The starting design is a nanobody that lies against the sporulation protein YqfC from Halobacillus, holding it through two loops, CDR2 and CDR3. Every structure and effect described here is computed, by comparing predicted interfaces, and none is measured.

Target sequence: MSKWQNQLRNWVSQYFDLPADVMLDLPRITTIGSLHAYVENCTGLLHFSDQEVRIQYRRGELSIKGKDLRIKMMLKEELLLEGELQSIDFKELKEGGVE

Starting nanobody: QVQLVESGGGLVQAGDSLRLSCAASGRTSSSYTYGWFRQALGKEREFVAVIFWSGGGTYYTDSVKGRFTISRDNAKNTVYLQMNSLKPEDTAVYYCARSSGGTGLLLGYDDDYDYWGQGTQVTVSS

Predicted starting complex, target first:
Amino acid sequence: MSKWQNQLRNWVSQYFDLPADVMLDLPRITTIGSLHAYVENCTGLLHFSDQEVRIQYRRGELSIKGKDLRIKMMLKEELLLEGELQSIDFKELKEGGVE
Amino acid sequence: QVQLVESGGGLVQAGDSLRLSCAASGRTSSSYTYGWFRQALGKEREFVAVIFWSGGGTYYTDSVKGRFTISRDNAKNTVYLQMNSLKPEDTAVYYCARSSGGTGLLLGYDDDYDYWGQGTQVTVSS
């Protein structure tokens, strides 16, 4: 992780009082009402439109649906989403990916 | 075996517009995420814009928001960067890059891109 990314992460943790151990394996979503979602510990962006953002994390997929969705800030493992948020769905990936 | 060729660079004055093109040779696919990066003399290469393969969403570095627009024409296998209201600080070599598909936050870390073009120079005077 780059030096300036670590500085930003530390600033966000101090401002939002985030537990450090959650940042390793699980997605963390911090919302301000239905207007903002700050997503941490993501490993990928699978889909991005103004109505749906699908985000990969280590153990699954996170789907955020809404209106006028836009990404305000995006880093390697974090993003800040703005818009009218309507739903947040977690889908845990089955081990091995086979039925 | 994929080659990315940028074109459209040149010397312009502040306030002018340019459109950069990135033509991809090889297999055509809408499954690829494309990014534009730039490198000014004596500086590290920096992220400019990305267009995602799924959903067509775009993201821009703060210094170009509202002035630059990334787009693509899948039929022509070409990605564009429309640059309006150019400033001298936009002077750089601009690179097109491609990732193999929808994993990773392809946001400004050139490690996430598999293929790079040779670059096109954009120079914005006074």

Numbering runs sequentially along each chain, without an antibody scheme. In CDR2, Ser54 and Gly57 make backbone hydrogen bonds with target Phe48, while Phe52 and Tyr59 cover a hydrophobic patch that includes target Leu45, Phe48, Ile71 and Met74. In CDR3, Gly104 bonds to the backbone of target Thr43, and Leu105, Leu107 and Tyr109 lie around target Met74 to Glu77. All swaps are in the binder.

## Trial 1: positions 53, 57 and 105

Taken together, tryptophan 53 to serine, glycine 57 to serine and leucine 105 to proline appear to disfavor predicted binding. No reliable pose emerges. Leu105 sits among target Cys42, Gly44, Leu45, Lys76 and Glu77, and a shorter, rigid proline may fill that space poorly, though the other swaps could also contribute.

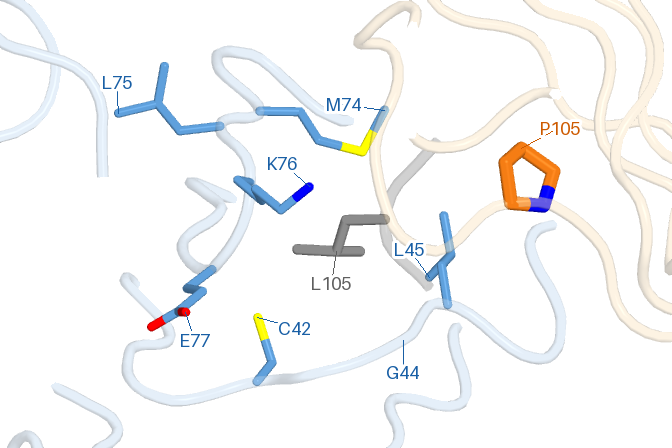
Leucine 105 to proline, overlaid on the earlier pose near target Leu45 and Lys76, with the old side chain gray, the new one orange and target residues blue. Each close-up shows one of several predicted models, with close polar atoms joined by dashes; a bond that most other predictions lack is treated as absent in the text.

## Trial 2: positions 53, 107 and 109

For tryptophan 53, leucine 107 and tyrosine 109, each to lysine, the predicted effect on binding is unfavorable. The placement becomes uncertain. Leu107 rests on target Met74 and Leu75, and Tyr109 on target Lys76, so the lysines plausibly bring positive charge to a greasy surface with a positive neighbor.

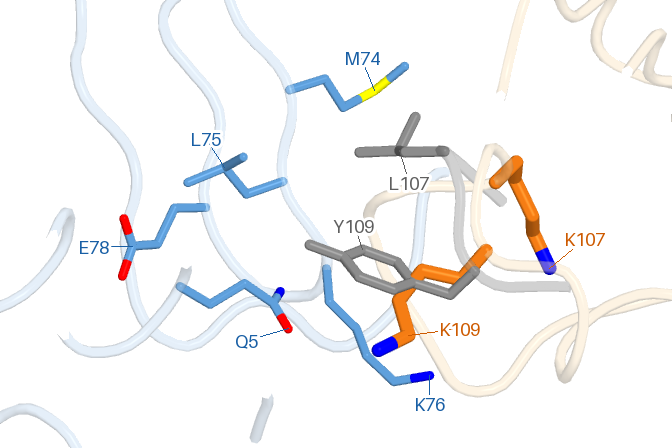
Leucine 107 and tyrosine 109 to lysine, overlaid on the earlier pose near target Met74, Leu75 and Lys76.

## Trial 3: positions 52 and 55

The binder with phenylalanine 52 to tyrosine and glycine 55 to tyrosine is predicted to underperform the best design so far. It finds no dependable pose. A hydroxyl at 52 may be hard to bury against target Leu45, Phe48 and Met74, and a ring at 55 may crowd a spot where glycine only grazes the target.

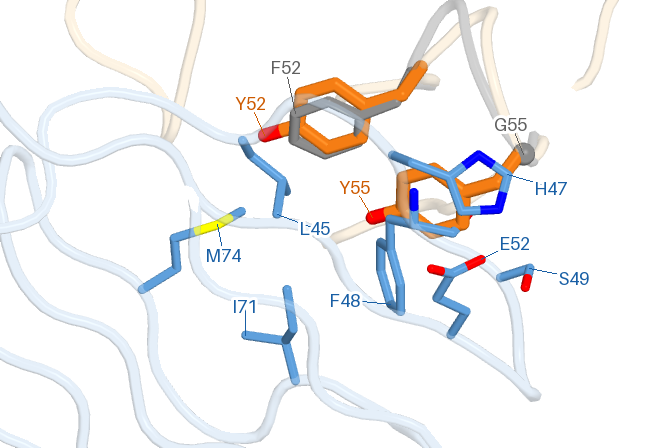
Phenylalanine 52 and glycine 55 to tyrosine, overlaid on the earlier pose near target Leu45, His47 and Phe48.

## Trial 4: positions 104 and 109

Glycine 104 to lysine with tyrosine 109 to tryptophan is worth a look, because it impairs predicted binding. The complex cannot be placed with confidence. Both swaps add bulk, which could disturb Gly104's backbone bond to target Thr43 or the ring's fit against target Lys76.

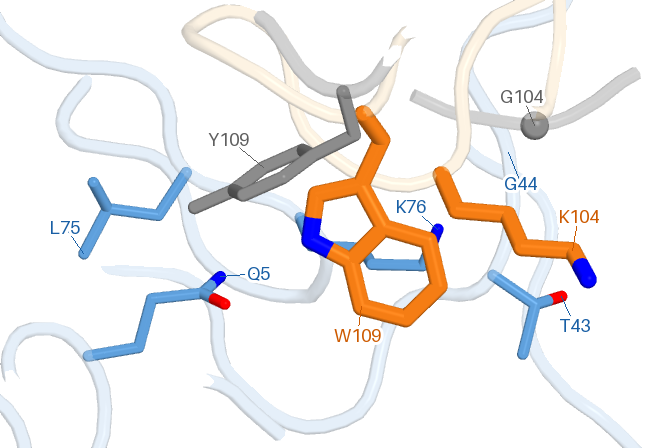
Glycine 104 to lysine and tyrosine 109 to tryptophan, overlaid on the earlier pose near target Thr43 and Lys76.

## Trial 5: positions 57 and 105

Under glycine 57 to valine and leucine 105 to tyrosine, the interface is expected to weaken. No convincing pose remains. Branched valine may hinder the backbone's approach to target Phe48, and tyrosine may not fit the space Leu105 occupies.

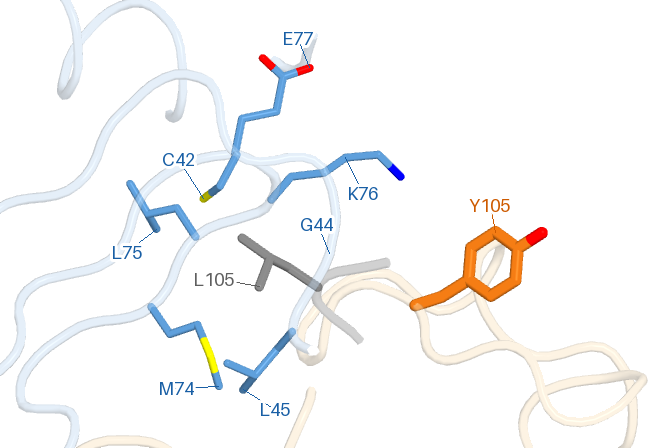
Leucine 105 to tyrosine, overlaid on the earlier pose near target Cys42, Leu45 and Lys76.

## Trial 6: positions 54, 102 and 112

As a set, serine 54 to arginine, glycine 102 to glutamine and aspartate 112 to asparagine appear to disfavor predicted binding. The pose is again unresolved. Of the three, only Ser54 is firmly engaged, hydrogen-bonding to target His47 and Phe48, so a long, positive replacement there is a reasonable suspect.

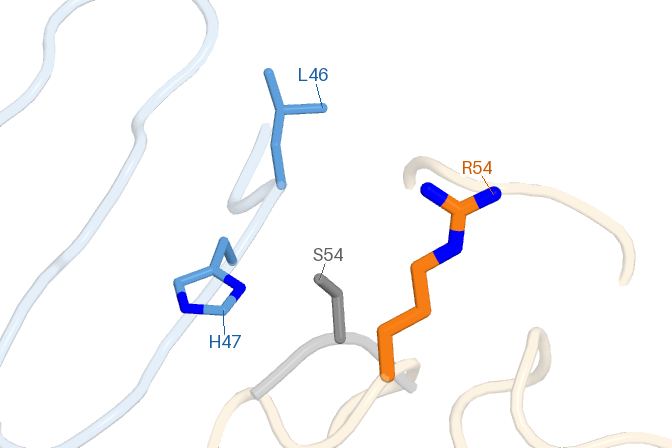
Serine 54 to arginine, overlaid on the earlier pose near target Leu46 and His47.

## Trial 7: positions 103, 106 and 107

For threonine 103 to arginine, leucine 106 to tryptophan and leucine 107 to proline, the predicted effect on binding is favorable. All three are carried forward.

The pose shifts. Leu106 has no lasting contact, whereas Trp106 nestles between the target's Cys42 to Gly44 stretch and its Met74, Lys76 and Glu77, and hydrogen-bonds to the Thr43 backbone. An indole suits such a site, offering a broad face and a hydrogen-bond donor, and probably matters most, though it is not tested alone. Pro107 keeps target Met74 but gives up Leu75, and Arg103 only brushes the surface. Gly104 gains a bond to target Gln56, while Phe52 leaves target Met74.

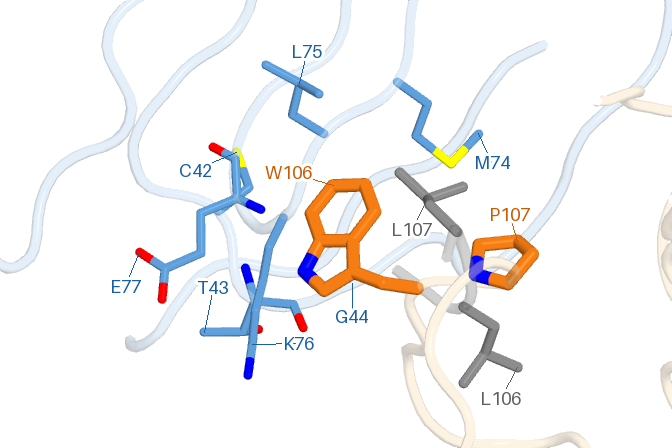
Leucine 106 to tryptophan and leucine 107 to proline near target Thr43, Met74 and Lys76.

## Trial 8: positions 57 and 106

The binder with glycine 57 to leucine and tryptophan 106 to histidine is predicted to fall far short of the best design so far. It has no trustworthy pose. Histidine can still donate a hydrogen bond but probably leaves much of the tryptophan's site empty, while leucine may obstruct the backbone pairing with target Phe48.

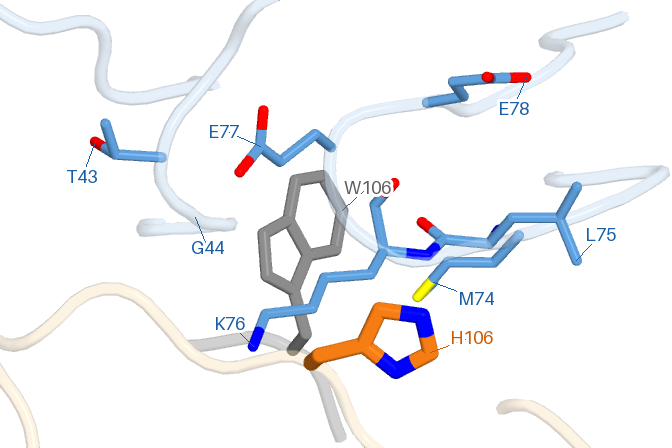
Tryptophan 106 to histidine, overlaid on the earlier pose near target Thr43, Met74 and Lys76.

## Trial 9: positions 56 and 105

Glycine 56 to aspartate with leucine 105 to isoleucine merits a look, because it improves predicted binding. Both swaps are kept.

Neither side chain explains this directly. Asp56 makes no steady contact, and Ile105 retains the backbone bond to target Leu45 that Leu105 makes in the shifted pose. CDR2, however, rearranges: Ser54 lets go of target His47 and Phe48, Thr58 pairs with the Phe48 backbone, and Phe52 gains target Leu46 and His47. The benefit may lie in this reseating.

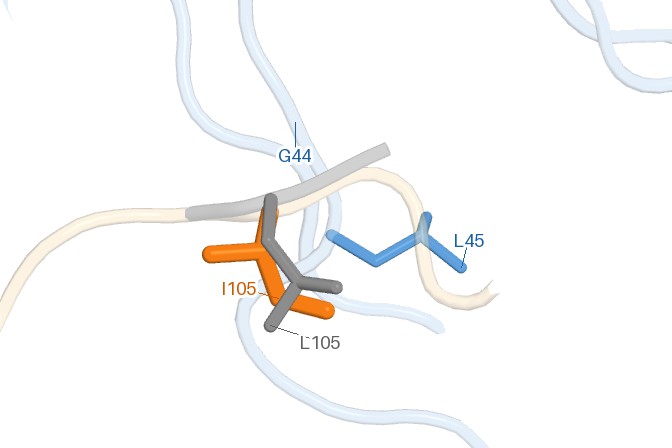
Leucine 105 to isoleucine near target Gly44 and Leu45.

## Trial 10: positions 103, 106 and 107

Under arginine 103 to threonine, tryptophan 106 to leucine and proline 107 to isoleucine, the interface is expected to become much weaker. A clear pose is lost. Leucine has neither the indole's breadth nor its donor for target Thr43, suggesting that greasiness alone is insufficient at 106, although the other swaps blur the comparison.

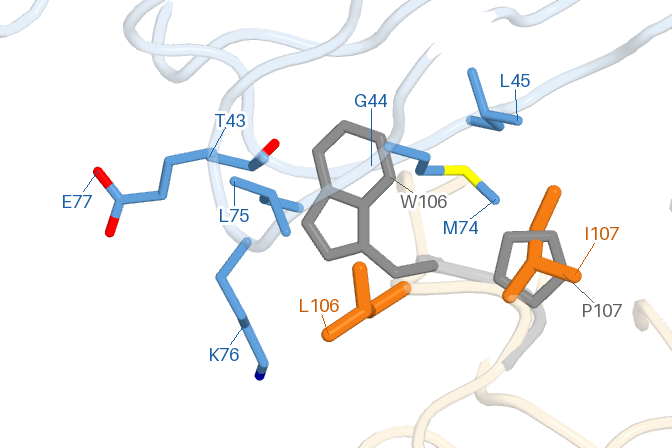
Tryptophan 106 to leucine and proline 107 to isoleucine, overlaid on the earlier pose near target Thr43, Leu45 and Met74.

## Trial 11: positions 105 and 109

Taken together, isoleucine 105 to phenylalanine and tyrosine 109 to glutamate appear to strongly disfavor predicted binding. Phe105 keeps the backbone bond to target Leu45. Glu109 hardly reaches target Lys76 despite its opposite charge, so the ring's packing is lost with no salt bridge in return. CDR2 also loosens, losing Phe52's contact with target Leu46, Ser54's bond to target Arg54 and Thr58's to target Phe48.

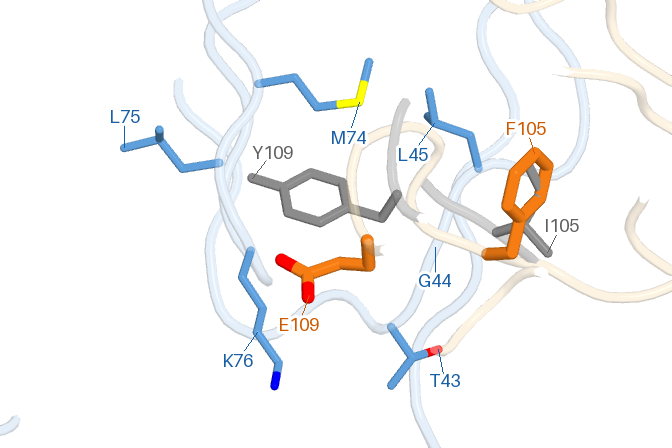
Isoleucine 105 to phenylalanine and tyrosine 109 to glutamate near target Leu45 and Lys76.

## Trial 12: positions 102 and 112

For glycine 102 to aspartate and aspartate 112 to glycine, the predicted effect on binding is about neutral. Neither position grips the target before or after. Elsewhere, gains and losses seem to cancel: Asp111 forms a salt bridge with target Lys76, Ser54 trades target Arg54 for His47, and Phe52 loses target Leu46 and His47. The swaps are not kept.

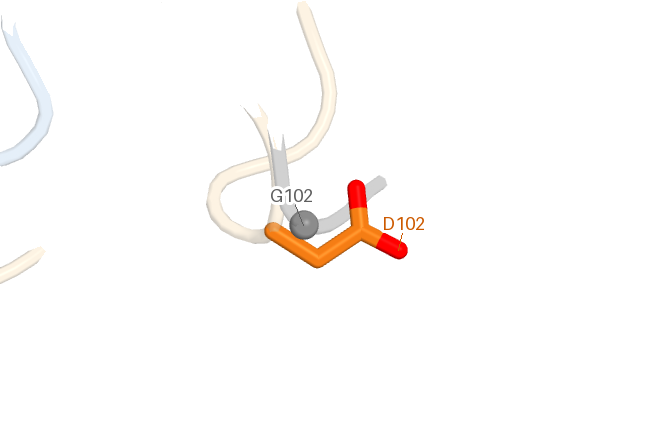
Glycine 102 to aspartate, with no target residue close enough to draw.

## Trial 13: positions 54, 108 and 112

The binder with serine 54 to aspartate, glycine 108 to proline and aspartate 112 to glutamate is predicted to outbind the best design so far. All three are carried forward.

Each adds a contact. Where Ser54 hydrogen-bonds to target Arg54, Asp54 forms a salt bridge with it and also bonds to target His47. Pro108 settles on target Met74 and may stiffen the loop. Glu112, a carbon longer than aspartate, reaches target Lys76, and Asp111 joins it. Acids thus meet positive charges at both ends of the interface.

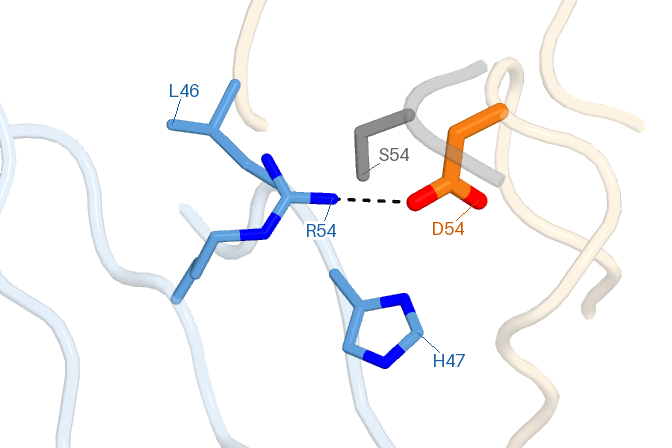
Serine 54 to aspartate near target His47 and Arg54.

## Trial 14: positions 54 and 107

Aspartate 54 to serine with proline 107 to leucine is worth a look, because it impairs predicted binding. Ser54 only skims target His47 and Arg54, while Leu107 touches target Leu45 and Met74 as proline does. The lost acid is therefore the likelier cause, though Trp106 also slips off target Leu45, and Tyr59 exchanges packing on target Met74 for a bond to the Ile71 backbone.

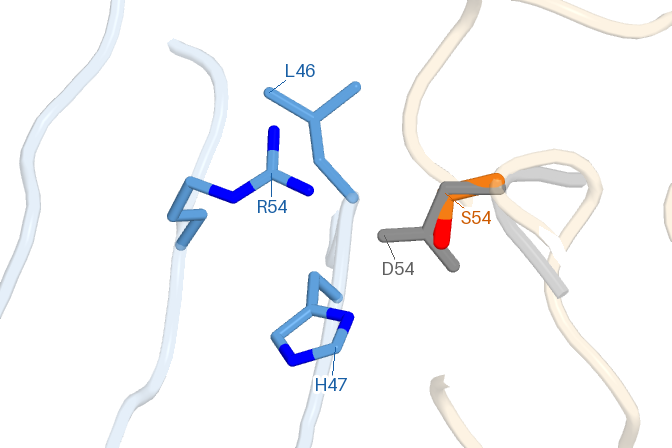
Aspartate 54 to serine near target His47 and Arg54.

## Trial 15: positions 104, 106 and 107

Under glycine 104 to glutamine, tryptophan 106 to glutamate and proline 107 to isoleucine, the interface is expected to weaken sharply. No firm placement is found. Glutamate probably cannot replace the indole's packing and would put a charge near target Glu77. Glutamine may also disturb Gly104's backbone bond to target Gln56.

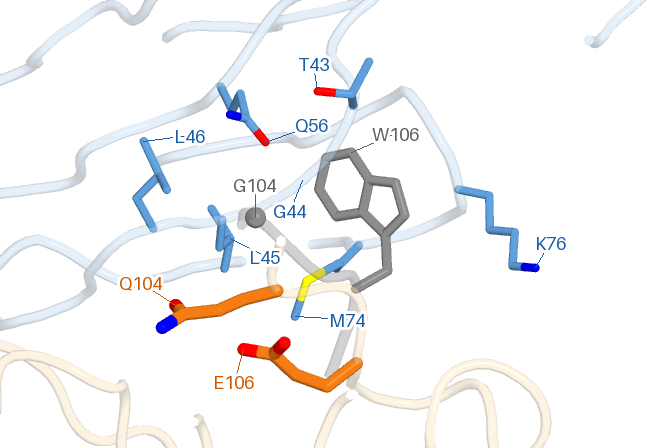
Tryptophan 106 to glutamate and glycine 104 to glutamine, overlaid on the earlier pose near target Thr43, Gln56 and Met74.

## Trial 16: positions 53, 104 and 105

As a set, tryptophan 53 to proline, glycine 104 to glutamate and isoleucine 105 to phenylalanine appear to strongly disfavor predicted binding. Position 53 loses its faint touch on target Leu46. Glu104 leans on target Thr43 in place of glycine's bond to Gln56, while Phe105 keeps its backbone bond. Pro107 leaves target Met74 and Tyr109 leaves Leu75, suggesting that added bulk displaces CDR3.

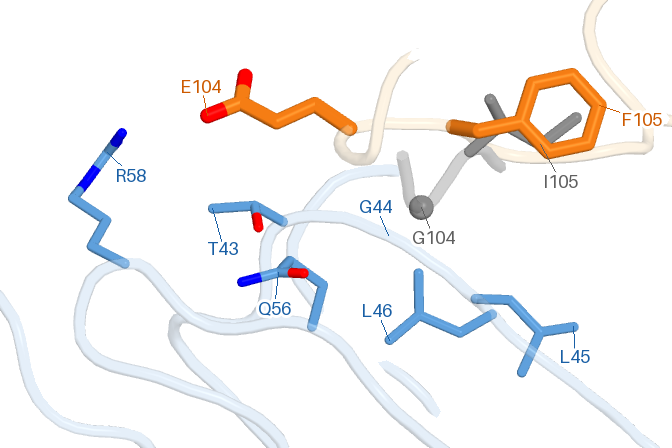
Glycine 104 to glutamate and isoleucine 105 to phenylalanine near target Thr43, Leu45 and Gln56.

## Trial 17: positions 29 and 53

For serine 29 to phenylalanine and tryptophan 53 to serine, the predicted effect on binding is favorable. Both are kept. The contacts do not explain the gain: position 29, in CDR1, stays clear of the target, and Ser53 merely gives up a glancing contact with target Leu46.

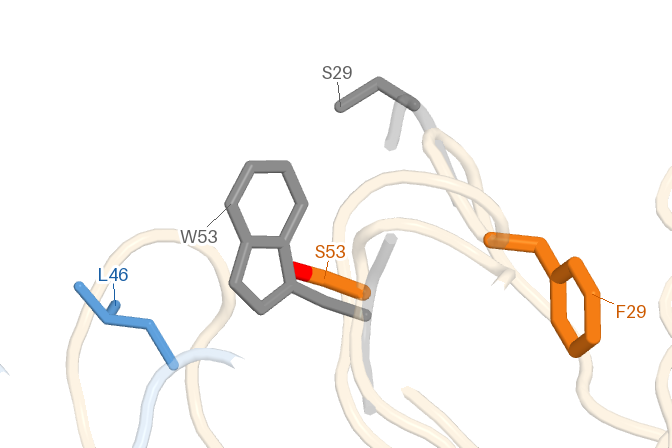
Tryptophan 53 to serine and serine 29 to phenylalanine, with target Leu46 shown.

## Trial 18: positions 52, 57 and 102

The binder with phenylalanine 52 to tyrosine, glycine 57 to alanine and glycine 102 to methionine is predicted to trail the best design so far by a wide margin. Tyr52 keeps target Leu45 and Leu46 but loses His47 and Phe48. Ala57 rests against target His47 in place of glycine's backbone bond to it, and Met102 finds no steady partner. Thr58's pairing with target Phe48 also goes, suggesting that even small additions pry CDR2 away.

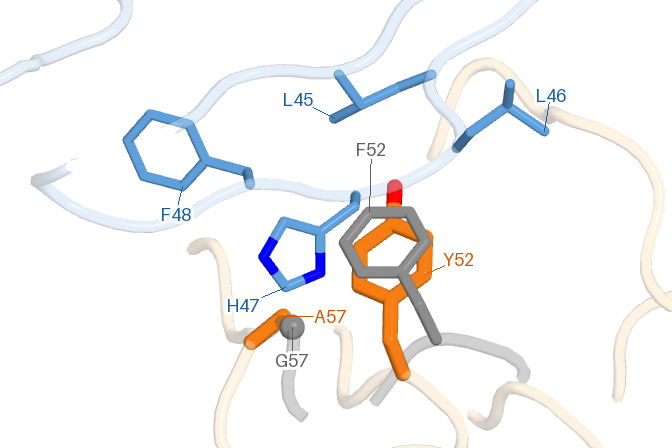
Phenylalanine 52 to tyrosine and glycine 57 to alanine near target Leu45 to Phe48.

## Trial 19: positions 52 and 109

Phenylalanine 52 to proline with tyrosine 109 to phenylalanine merits a look, because it greatly impairs predicted binding. Phe109 preserves tyrosine's contacts with target Leu75 and Lys76. Pro52 only grazes target Leu46, while Asp54 loses target His47 and Thr58 loses Phe48. The missing ring at 52 is the more likely cause.

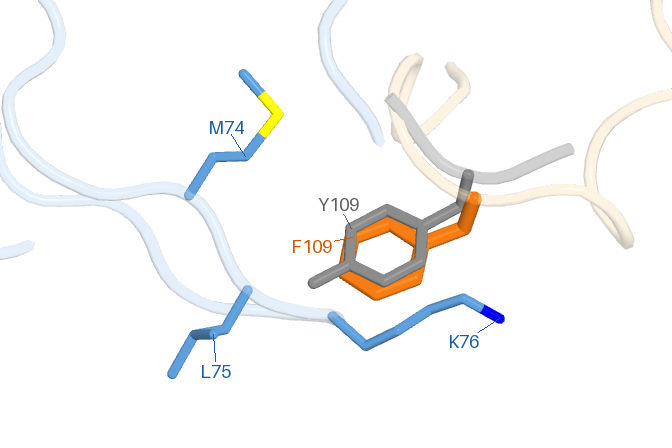
Tyrosine 109 to phenylalanine near target Met74, Leu75 and Lys76.

## What the target asks of a binder

The best design is that of trial 17, which also carries the swaps from trials 7, 9 and 13. It is predicted to bind far better than the start, with a confidently modelled interface.

Final nanobody: QVQLVESGGGLVQAGDSLRLSCAASGRTFSSYTYGWFRQALGKEREFVAVIFSDGDGTYYTDSVKGRFTISRDNAKNTVYLQMNSLKPEDTAVYYCARSSGGRGIWPPYDDEYDYWGQGTQVTVSS

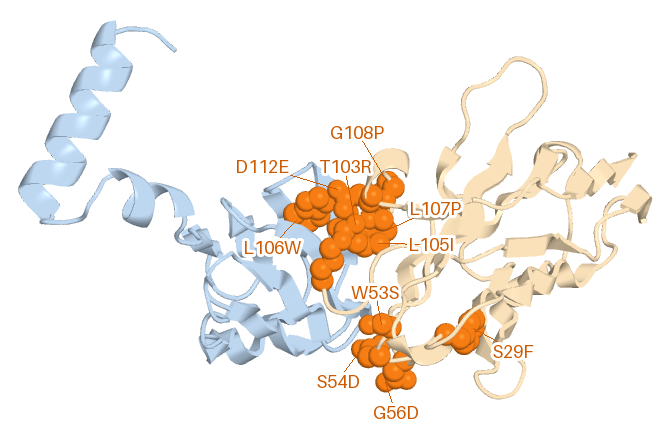
The whole final complex, with the target pale blue, the binder pale orange and side chains that differ from the start as orange spheres.

The predictions favor two aromatic anchors: Phe52 along target Leu45 to Phe48, and Trp106 between target Thr43 and the Met74 to Glu77 stretch. Around them, Tyr59, Pro107 and Pro108 cover target Met74, and a ring at 109 lies on target Leu75 and Lys76. Backbone hydrogen bonds from Gly57, Thr58, Gly104 and Ile105 hold the loops close, which seems to call for glycine at 57 and 104 and an aliphatic side chain at 105. At the edges, acids are favored: Asp54 for target His47 and Arg54, and Asp111 and Glu112 for target Lys76.

The predictions disfavor replacing either anchor, adding side chains at 57 or 104, placing a ring at 105, and putting charge at 107 or 109. Since every trial combines swaps, these preferences are inferred from recurring patterns and contacts.